# Side-chain preferences of a minibinder against a YwqK family antitoxin

A leucine on one strand of the target, a YwqK family antitoxin from Nocardioidaceae, lay against two helices of the starting binder. Nearby phenylalanines extended this nonpolar patch, and acidic residues bordered it. The binder was a 73-residue miniprotein. All structures and outcomes described here were computed, and none was tested in the laboratory.

Target sequence, possibly one domain of the protein: MTEPRLVPDSELDFDEDLVFTDGGKPFTGVAFEESAIRGRSEVTYRDGLQDGPARDWYPSGVLKGESWHVQGVPHGPAREYDESGKLREEATYSHGVRVLLRVLDDEGRIVREERIDPNGEAAQVLNRMRREYEWDEPTDR

Starting binder: MKKKKISKELVRELGRYIGREEIIEFLAQFKAVETLEELEELFEEFKKVFSGIPEESLERIYELLLEAFEAAQ

Co-folded model of the target and the binder:
Amino acid sequence: MTEPRLVPDSELDFDEDLVFTDGGKPFTGVAFEESAIRGRSEVTYRDGLQDGPARDWYPSGVLKGESWHVQGVPHGPAREYDESGKLREEATYSHGVRVLLRVLDDEGRIVREERIDPNGEAAQVLNRMRREYEWDEPTDR
Amino acid sequence: MKKKKISKELVRELGRYIGREEIIEFLAQFKAVETLEELEELFEEFKKVFSGIPEESLERIYELLLEAFEAAQ
């Protein structure tokens, strides 16, 4: 069993194709950064591309956001929280296209919901990406 | 004039919401910006194309773009 490499973000570089490297080799693992002002962040890479979860926290240690990528493309849920830990936005990305957005109020009620227009330009992009990349579709909530 | 240096933080902030190919294309446009007015126009177009980015993230992205722009002056 191999534990993921966990390295400071400062060890990574990137090229013009946005491939992240450690010592000139495409990085696989988790890169982290800590700041007293912005808090901690963690980003998961595979072969130099974002792949898997990314998370960030407020300086207080409360989760601020989380998202998922496949091969450098947003794919899966994306959640944003306020400093009290309440969920404020929940989106679903598929093949780089936001297919669902929900905005919540202080009581956790959905006050805005946006779904992709199946006849719009974003749906055309989504359909092209689906033909190129055979990734499992994210589950709506 | 110096070339604009793209920070790792800028790439990561963009990458939270935008796919790699779109980021590459956007950064190519940013590298061609020569004036503050052009930067502001590019950023307004960015916000129209990529709706739904949280305001805090938009503010940070703009700060990072501006830092790179000013450093290249």
């Amino acid at each position: 069993m191999t534990e993921p490499r966990l390295v400071p973000d400062s060890e990574l570089d990137f090229d013009e194709d946005l491939v992240f490297t450690d010592g000139g080799k495409p990085f696989t693992g988790v890169a982290f950064e800590e700041s007293a002002i912005r808090g901690r962040s963690e980003v998961t890479y595979r072969d130099g591309l974002q792949d898997g979860p990314a998370r960030d926290w407020y300086p207080s240690g409360v989760l601020k956001g989380e998202s998922w990528h496949v091969q450098g493309v947003p794919h899966g849920p994306a959640r944003e929280y306020d400093e009290s830990g309440k969920l404020r936005e929940e989106a679903t990305y598929s093949h780089g296209v936001r297919v669902l957005l929900r905005v919540l109020d202080d009581e956790g009620r959905i006050v805005r919901e946006e779904r992709i227009d199946p006849n719009g330009e974003a749906a055309q992009v989504l359909n092209r990406m689906r033909r190129e990349y055979e990734w499992d579709e994210p589950t709506d909530r | 004039m110096k070339k604009k240096k793209i920070s790792k933080e800028l790439v990561r902030e963009l990458g939270r919401y935008i796919g790699r190919e779109e980021i590459i294309e956007f950064l190519a446009q940013f590298k061609a910006v020569e004036t503050l007015e052009e930067l502001e126009e590019l950023f307004e177009e960015f916000k129209k194309v990529f709706s739904g980015i949280p305001e805090e993230s938009l503010e940070r992205i703009y700060e990072l773009l501006l830092e790179a722009f000013e450093a290249a002056q």

The leucine was target L18, contacted by binder V11 from helix 1 and by R20, I23 and I24 from helix 2. Each trial mutated the current lead and was compared with it, beginning with the starting binder.

## Helix 2 and the arginines facing the target

In trial 1, I24K+R60I was predicted to be tolerated, and the current lead stayed in place. Like the isoleucine before it, K24 in helix 2 lay against target D17 and L18, and it added a salt bridge to D17. Binder L27 also settled against L18. In helix 4, I60 removed a positive charge near target R38 but made no lasting contact. These apparent gains in charge matching brought no net benefit.

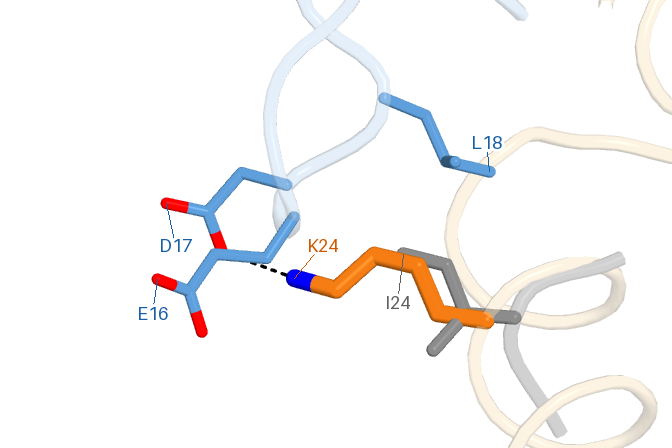
I24K beside target E16, D17 and L18, with the old side chain in gray, the new one in orange and target residues in blue. Throughout, dashed lines are the polar contacts of just the one model drawn; the text goes by what most predictions agree on, which may be fewer bonds.

Trial 2 introduced R20S+L27T, which was predicted to be severely damaging. Binder R20 had reached across target L18 and L49, hydrogen bonded to the backbone of D17 and formed a backbone-to-backbone hydrogen bond with G72. Serine only grazed L18 and G72, while T27 gave up the leucine's faint contact with L18. Position 20 lost more, but the paired mutations could not be separated.

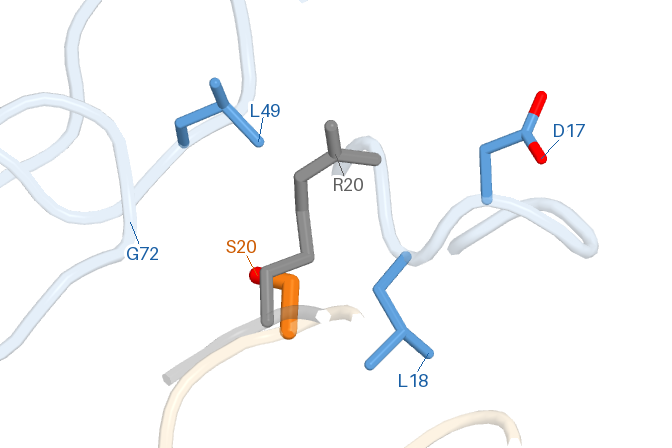
R20S with target D17, L18, L49 and G72.

R12K+R20S, in trial 3, was predicted to be tolerated and was not retained. In helix 1, K12 preserved the arginine's salt bridges to target D9 and E33, and it rested against D9 and F20 instead of V43. This time S20 kept the backbone bond to target G72 and added a side-chain bond to that backbone. Anchoring at G72 may have helped, although the contacts did not fully explain why serine fared so differently here.

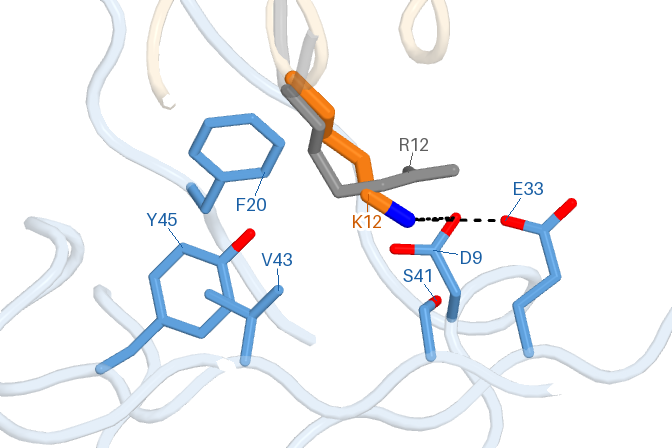
R12K with target D9, F20, E33 and V43.

## The strand faces and helix 1

For trial 4, I24L+G52H was predicted to be advantageous and became the current lead. L24 kept the contacts with target D17 and L18. In a binder loop, G52 had only brushed target R98, whereas histidine lay against both Y93 and R98. The added ring plausibly covered more of this strand surface, though neither mutation was tested alone. The gain came despite the loss of salt bridges from binder R16 to target D56 and from binder E56 to target K64.

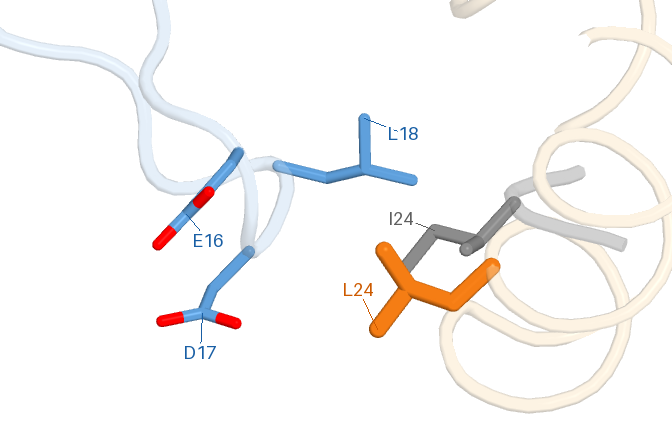
I24L with target E16, D17 and L18.

Trial 5 tested R12I alone, with a predicted outcome of no real change, so the current lead kept its arginine. The salt bridge to target D9 gave way to nonpolar contact with target F20, and binder R16 recovered its bridge to target D56. Position 12 thus appeared able to use either the acidic or the aromatic surface beside it.

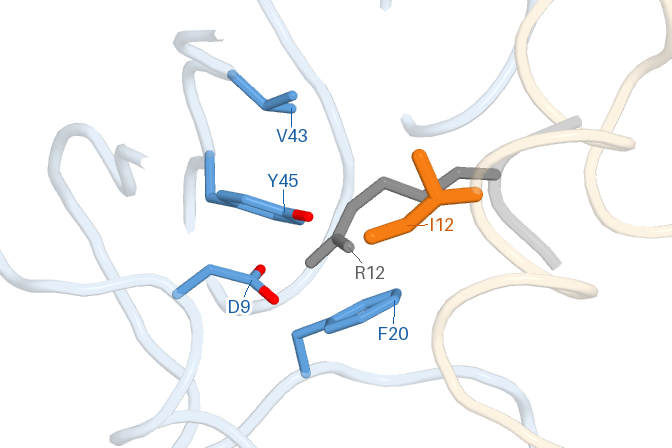
R12I with target D9, F20, V43 and Y45.

The R12S+R20A pair of trial 6 was predicted to be severely damaging. S12 lost the bridge to target D9 and only skimmed F20, Y45 and Q50. A20 lost the bonds to target D17 and G72 and the contact with L49, remaining just within reach of L18 and G72. Shortening both side chains probably left too little contact, even though binder K8 gained some with target L12.

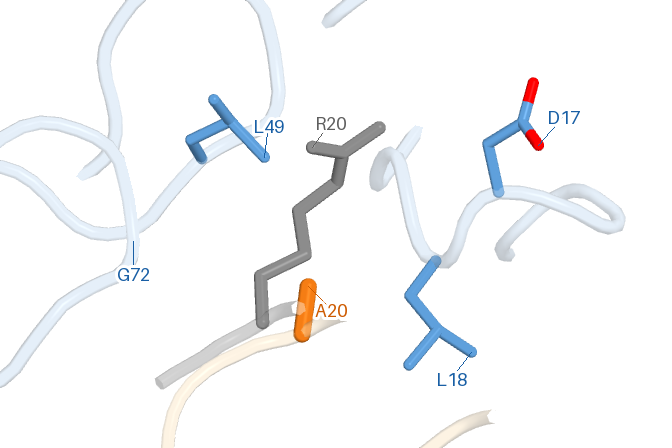
R20A with target D17, L18, L49 and G72.

In trial 7, K8R+Y17R was predicted to be damaging. K8 in helix 1 had hydrogen bonded to the backbones of target D9 and L12 and lain against F14 and F20. Arginine kept the backbone bond and salt bridge to D9 but lost L12 and F20, touching S10 instead. Binder R17 replaced a tyrosine that had hardly engaged the target, and it formed salt bridges to target E80 and E89. These and smaller gains elsewhere did not rescue the pair, perhaps because position 8 fitted less well.

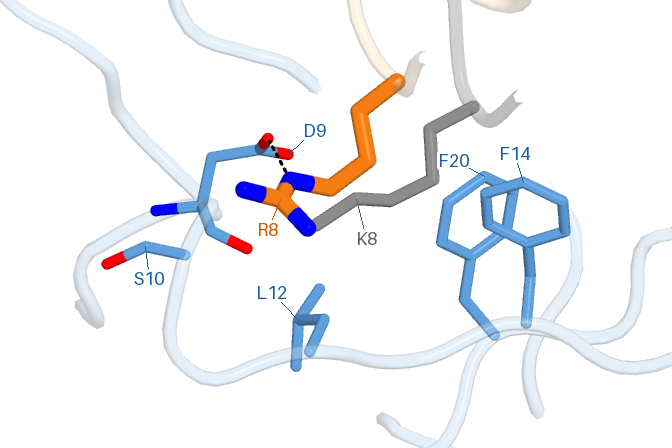
K8R with target D9, S10, L12, F14 and F20.

G15S, the sole mutation in trial 8, was predicted to be advantageous and joined the current lead. Both glycine and serine hydrogen bonded through their backbone to target H69, so the contacts did not account for the gain. Serine generally suits a helix better than the flexible glycine does, and it may have steadied helix 1.

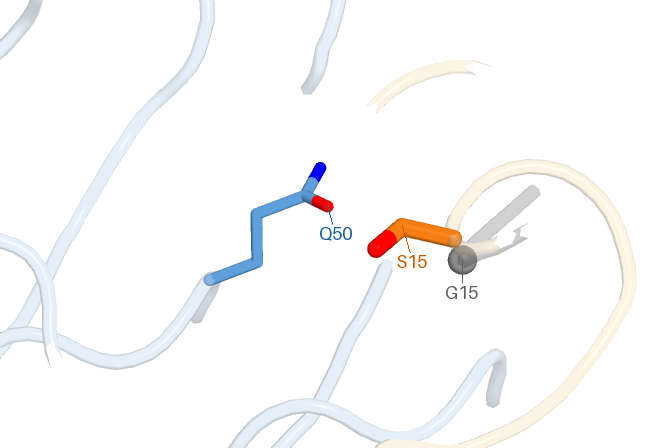
G15S beside target Q50.

## Around target L18 and F14

Trial 9 combined R16I+L24W and was predicted to be severely damaging. I16 in helix 1 lost the salt bridge to target E80 and made only glancing contact with P74 and Y93. W24 stayed against target D17 and hydrogen bonded to the backbone of target E16, but it left L18, as did binder V11. A new bond from binder S15 to target Q50 did not compensate.

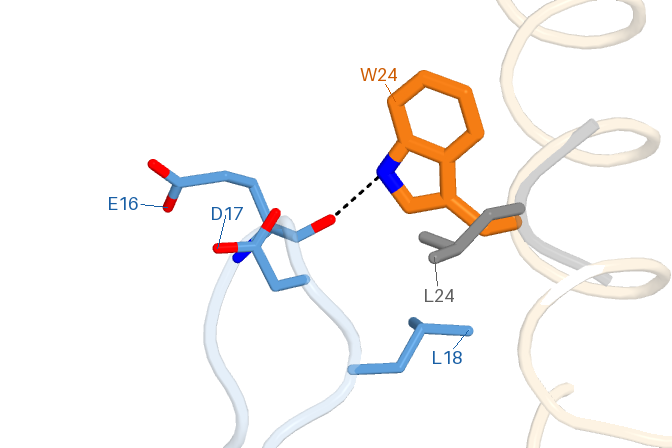
L24W with target E16, D17 and L18.

On its own, L24H was predicted to be damaging in trial 10. Histidine also bonded to the backbone of target E16, while giving up close contact with D17 and L18. Again, binder S15 found target Q50 and binder V11 lost L18. The shared pattern suggested that a ring at position 24 shifted the binder away from L18, at a cost that new hydrogen bonds did not repay.

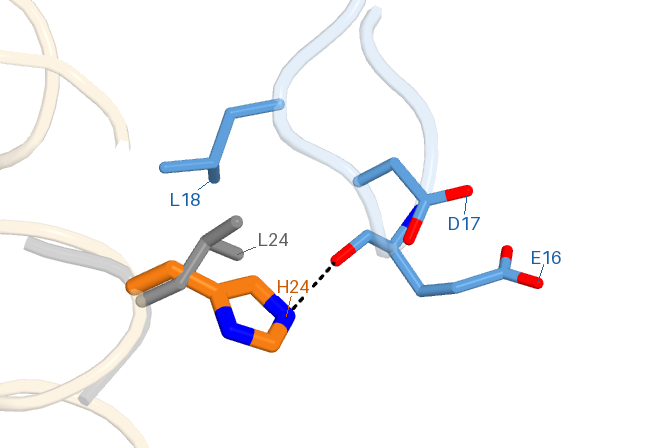
L24H with target E16, D17 and L18.

Trial 11 brought K8H+L24V, a pair predicted to be advantageous and carried forward as the current lead. H8 lost the lysine's salt bridge to target D9 but lay against that residue, keeping the backbone bonds to D9 and L12 and the contacts with F14 and F20. The compact V24 contacted target E16 as well as D17 and L18. Salt bridges also formed from binder E9 to target R38 and from binder R12 to target E33. A closer overall fit seemed likely, but neither mutation could be credited alone.

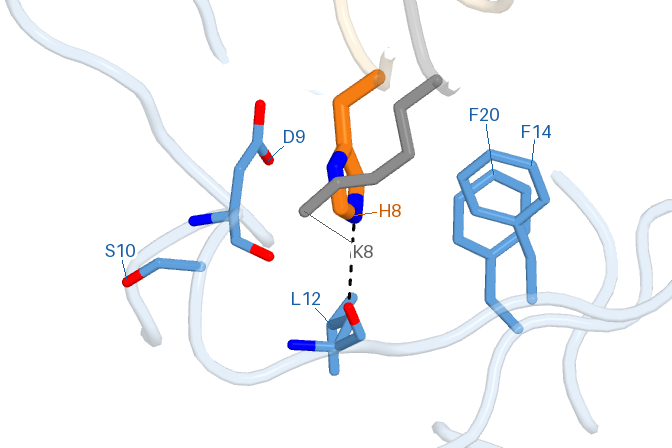
K8H with target D9, L12, F14 and F20.

In trial 12, I6L was predicted to be tolerated and left the current lead unchanged. Either side chain, in the loop before helix 1, rested against target F14, suggesting that this ring accepted both aliphatic shapes.

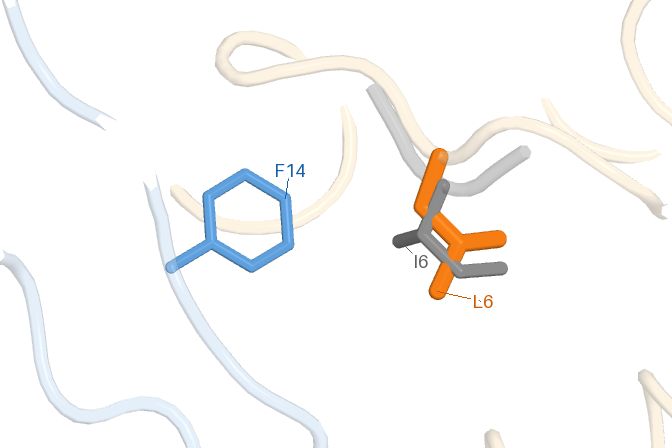
I6L beside target F14.

## Helix 2 and its neighboring contacts

The single mutation R20L was predicted to be damaging in trial 13. Leucine kept contact with target L18 and G72, including the backbone bond to G72. It could not supply the arginine's hydrogen bond to the D17 backbone and no longer reached L49, and binder V24 lost target E16. Arginine's length and polar tip therefore seemed to add something that nonpolar bulk did not.

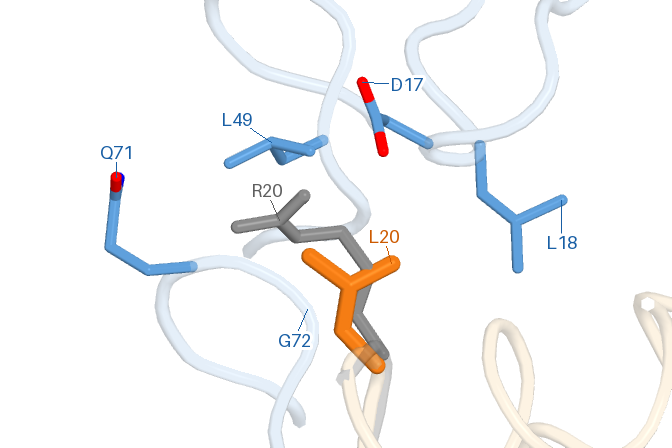
R20L with target D17, L18, L49 and G72.

Predictions for trial 14 showed E21H+H52F to be damaging. H21 in helix 2 removed a negative charge near target E132 and hydrogen bonded to Y133, both seemingly helpful changes. F52, however, held only loose contact with target Y93 and R98. That loosening was the more evident cost, though it was not isolated.

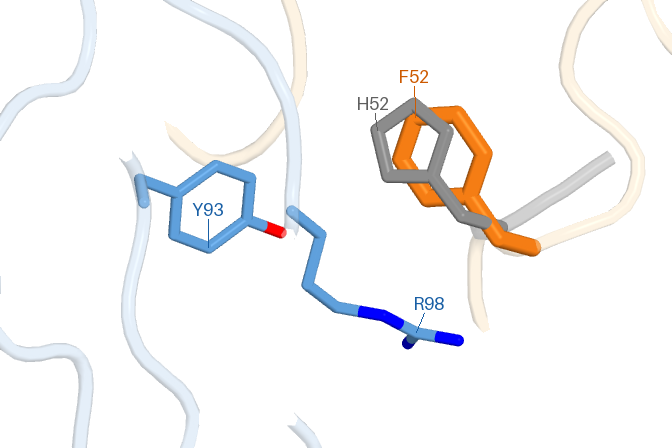
H52F with target Y93 and R98.

V11M+V24T, in trial 15, was predicted to be severely damaging. The longer M11 kept target F14 and L18 but lost F20. T24, similar to valine in shape but bearing a hydroxyl, only brushed target E16, D17 and L18. Both helices thus appeared to loosen their hold around the nonpolar patch.

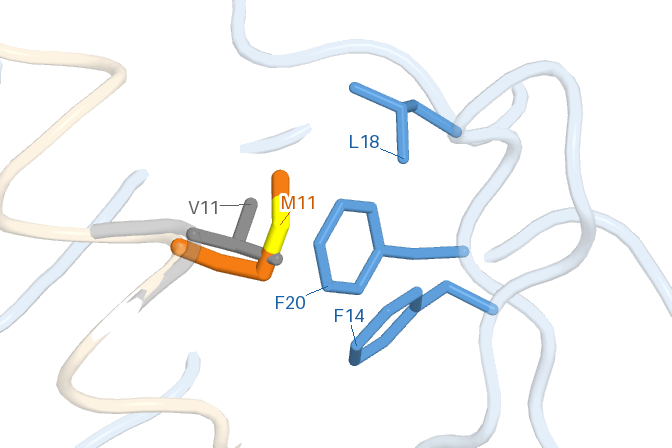
V11M with target F14, L18 and F20.

In trial 16, R20A+K31S was also predicted to be severely damaging. A20 retained its contact and backbone bond with target G72 but lost D17, L18 and L49, so the G72 bond was apparently not sufficient. S31, farther along helix 2, lost only a marginal contact with target E16, making position 20 the likelier cause.

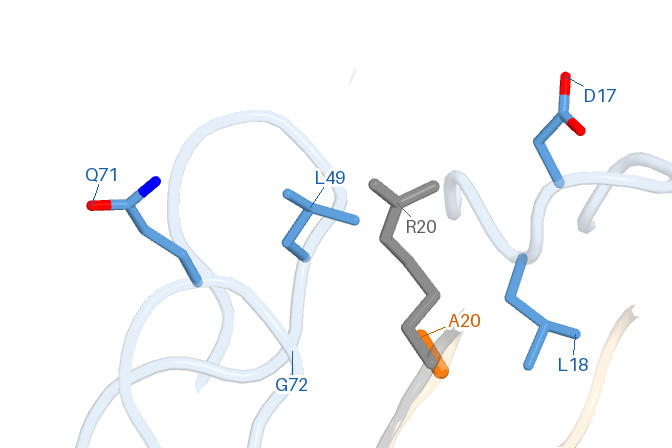
R20A with target D17, L18, L49 and G72.

Trial 17 paired R12H+I23F and was predicted to be damaging. H12 hydrogen bonded to target D9 and lay against D9 and F20, but it lost the salt bridges to D9 and E33 and the contacts with S41 and V43. The bulkier F23 still met target L18. Binder L27 gained L18 and binder H8 gained a bond to D9, while V24 lost target E16. Since isoleucine had been tolerated at position 12 in an earlier lead, lost charge was an uncertain explanation.

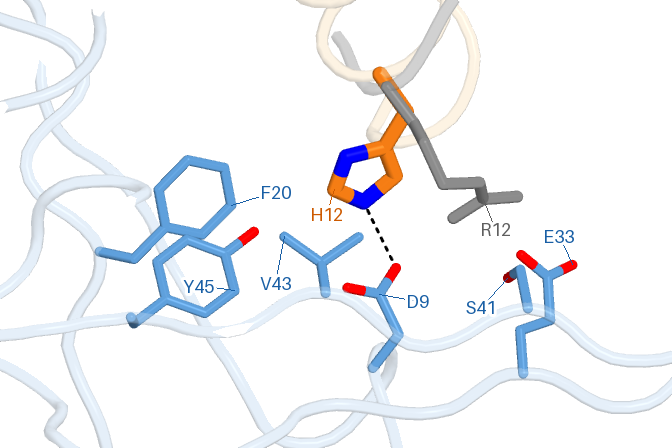
R12H with target D9, F20, E33, S41 and V43.

For R20L+K31Y, in trial 18, the predicted effect was severely damaging. L20 again lost target D17 and L49, and binder V24 again lost target E16. Y31 made no persistent target contact. The result was worse than for R20L alone, pointing to an added cost from tyrosine that the contacts did little to explain.

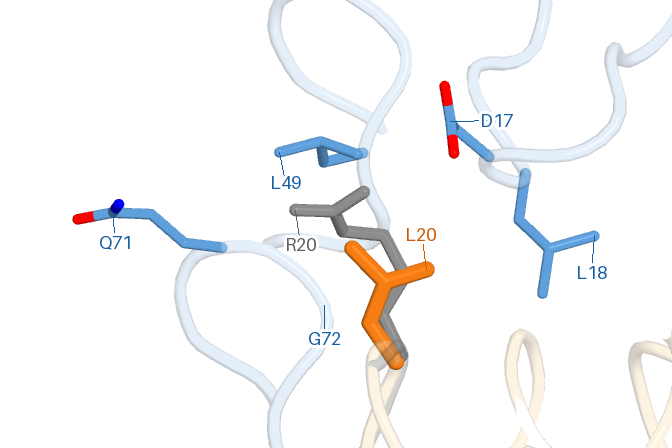
R20L with target D17, L18, L49 and G72.

Trial 19 tested E9I+V24R, which was predicted to be severely damaging. I9 in helix 1 traded the salt bridge to target R38 for contact with E33. R24 kept target D17 and L18 and formed a salt bridge to D17, but it lost E16. Binder S15 gained a bond to target Q50, while H8 lost its bond to the target D9 backbone and R12 lost its bridge to D9. Because lysine had earlier been tolerated at position 24, the disturbed helix 1 contacts seemed a likelier cause than positive charge itself.

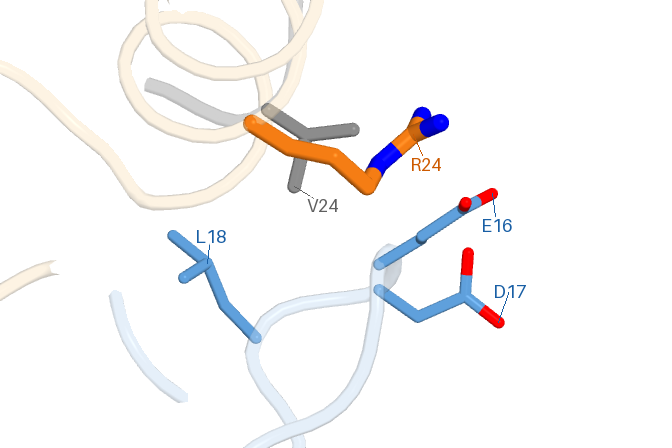
V24R with target E16, D17 and L18.

## The interface as a whole

The best design was the lead established in trial 11, which differed from the start by K8H+G15S+I24V+G52H. It was predicted to be far better than the starting binder, and its interface was modelled with confidence.

Final binder: MKKKKISHELVRELSRYIGREEIVEFLAQFKAVETLEELEELFEEFKKVFSHIPEESLERIYELLLEAFEAAQ

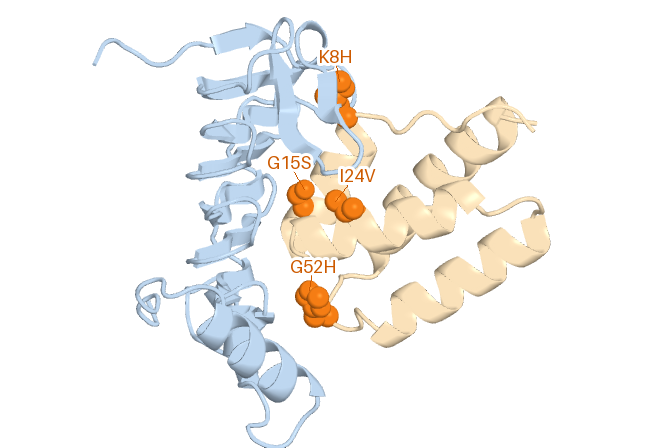
The final complex, with the target in pale blue, the binder in pale orange and side chains that differ from the start as orange spheres.

The predictions favored aliphatic side chains over target F14, L18 and F20: isoleucine or leucine at binder position 6, valine at 11, isoleucine at 23 and valine or leucine at 24. Arginine was preferred at binder position 20, spanning target D17, L18, L49 and G72; its replacement was tolerated only as serine alongside R12K. The best design also used H8 against the target backbone at D9 and L12, S15 within helix 1, and H52 against target Y93 and R98, although only the serine's benefit was isolated. Binder E9 and R12 paired with charges at the rim, and position 12 also accepted lysine or isoleucine.

The predictions argued against rings at binder position 24, against shortening R20 in most settings, and against exchanging close contact with the nonpolar patch for extra polar bonds. New salt bridges or relief of like charges did not reliably improve a design.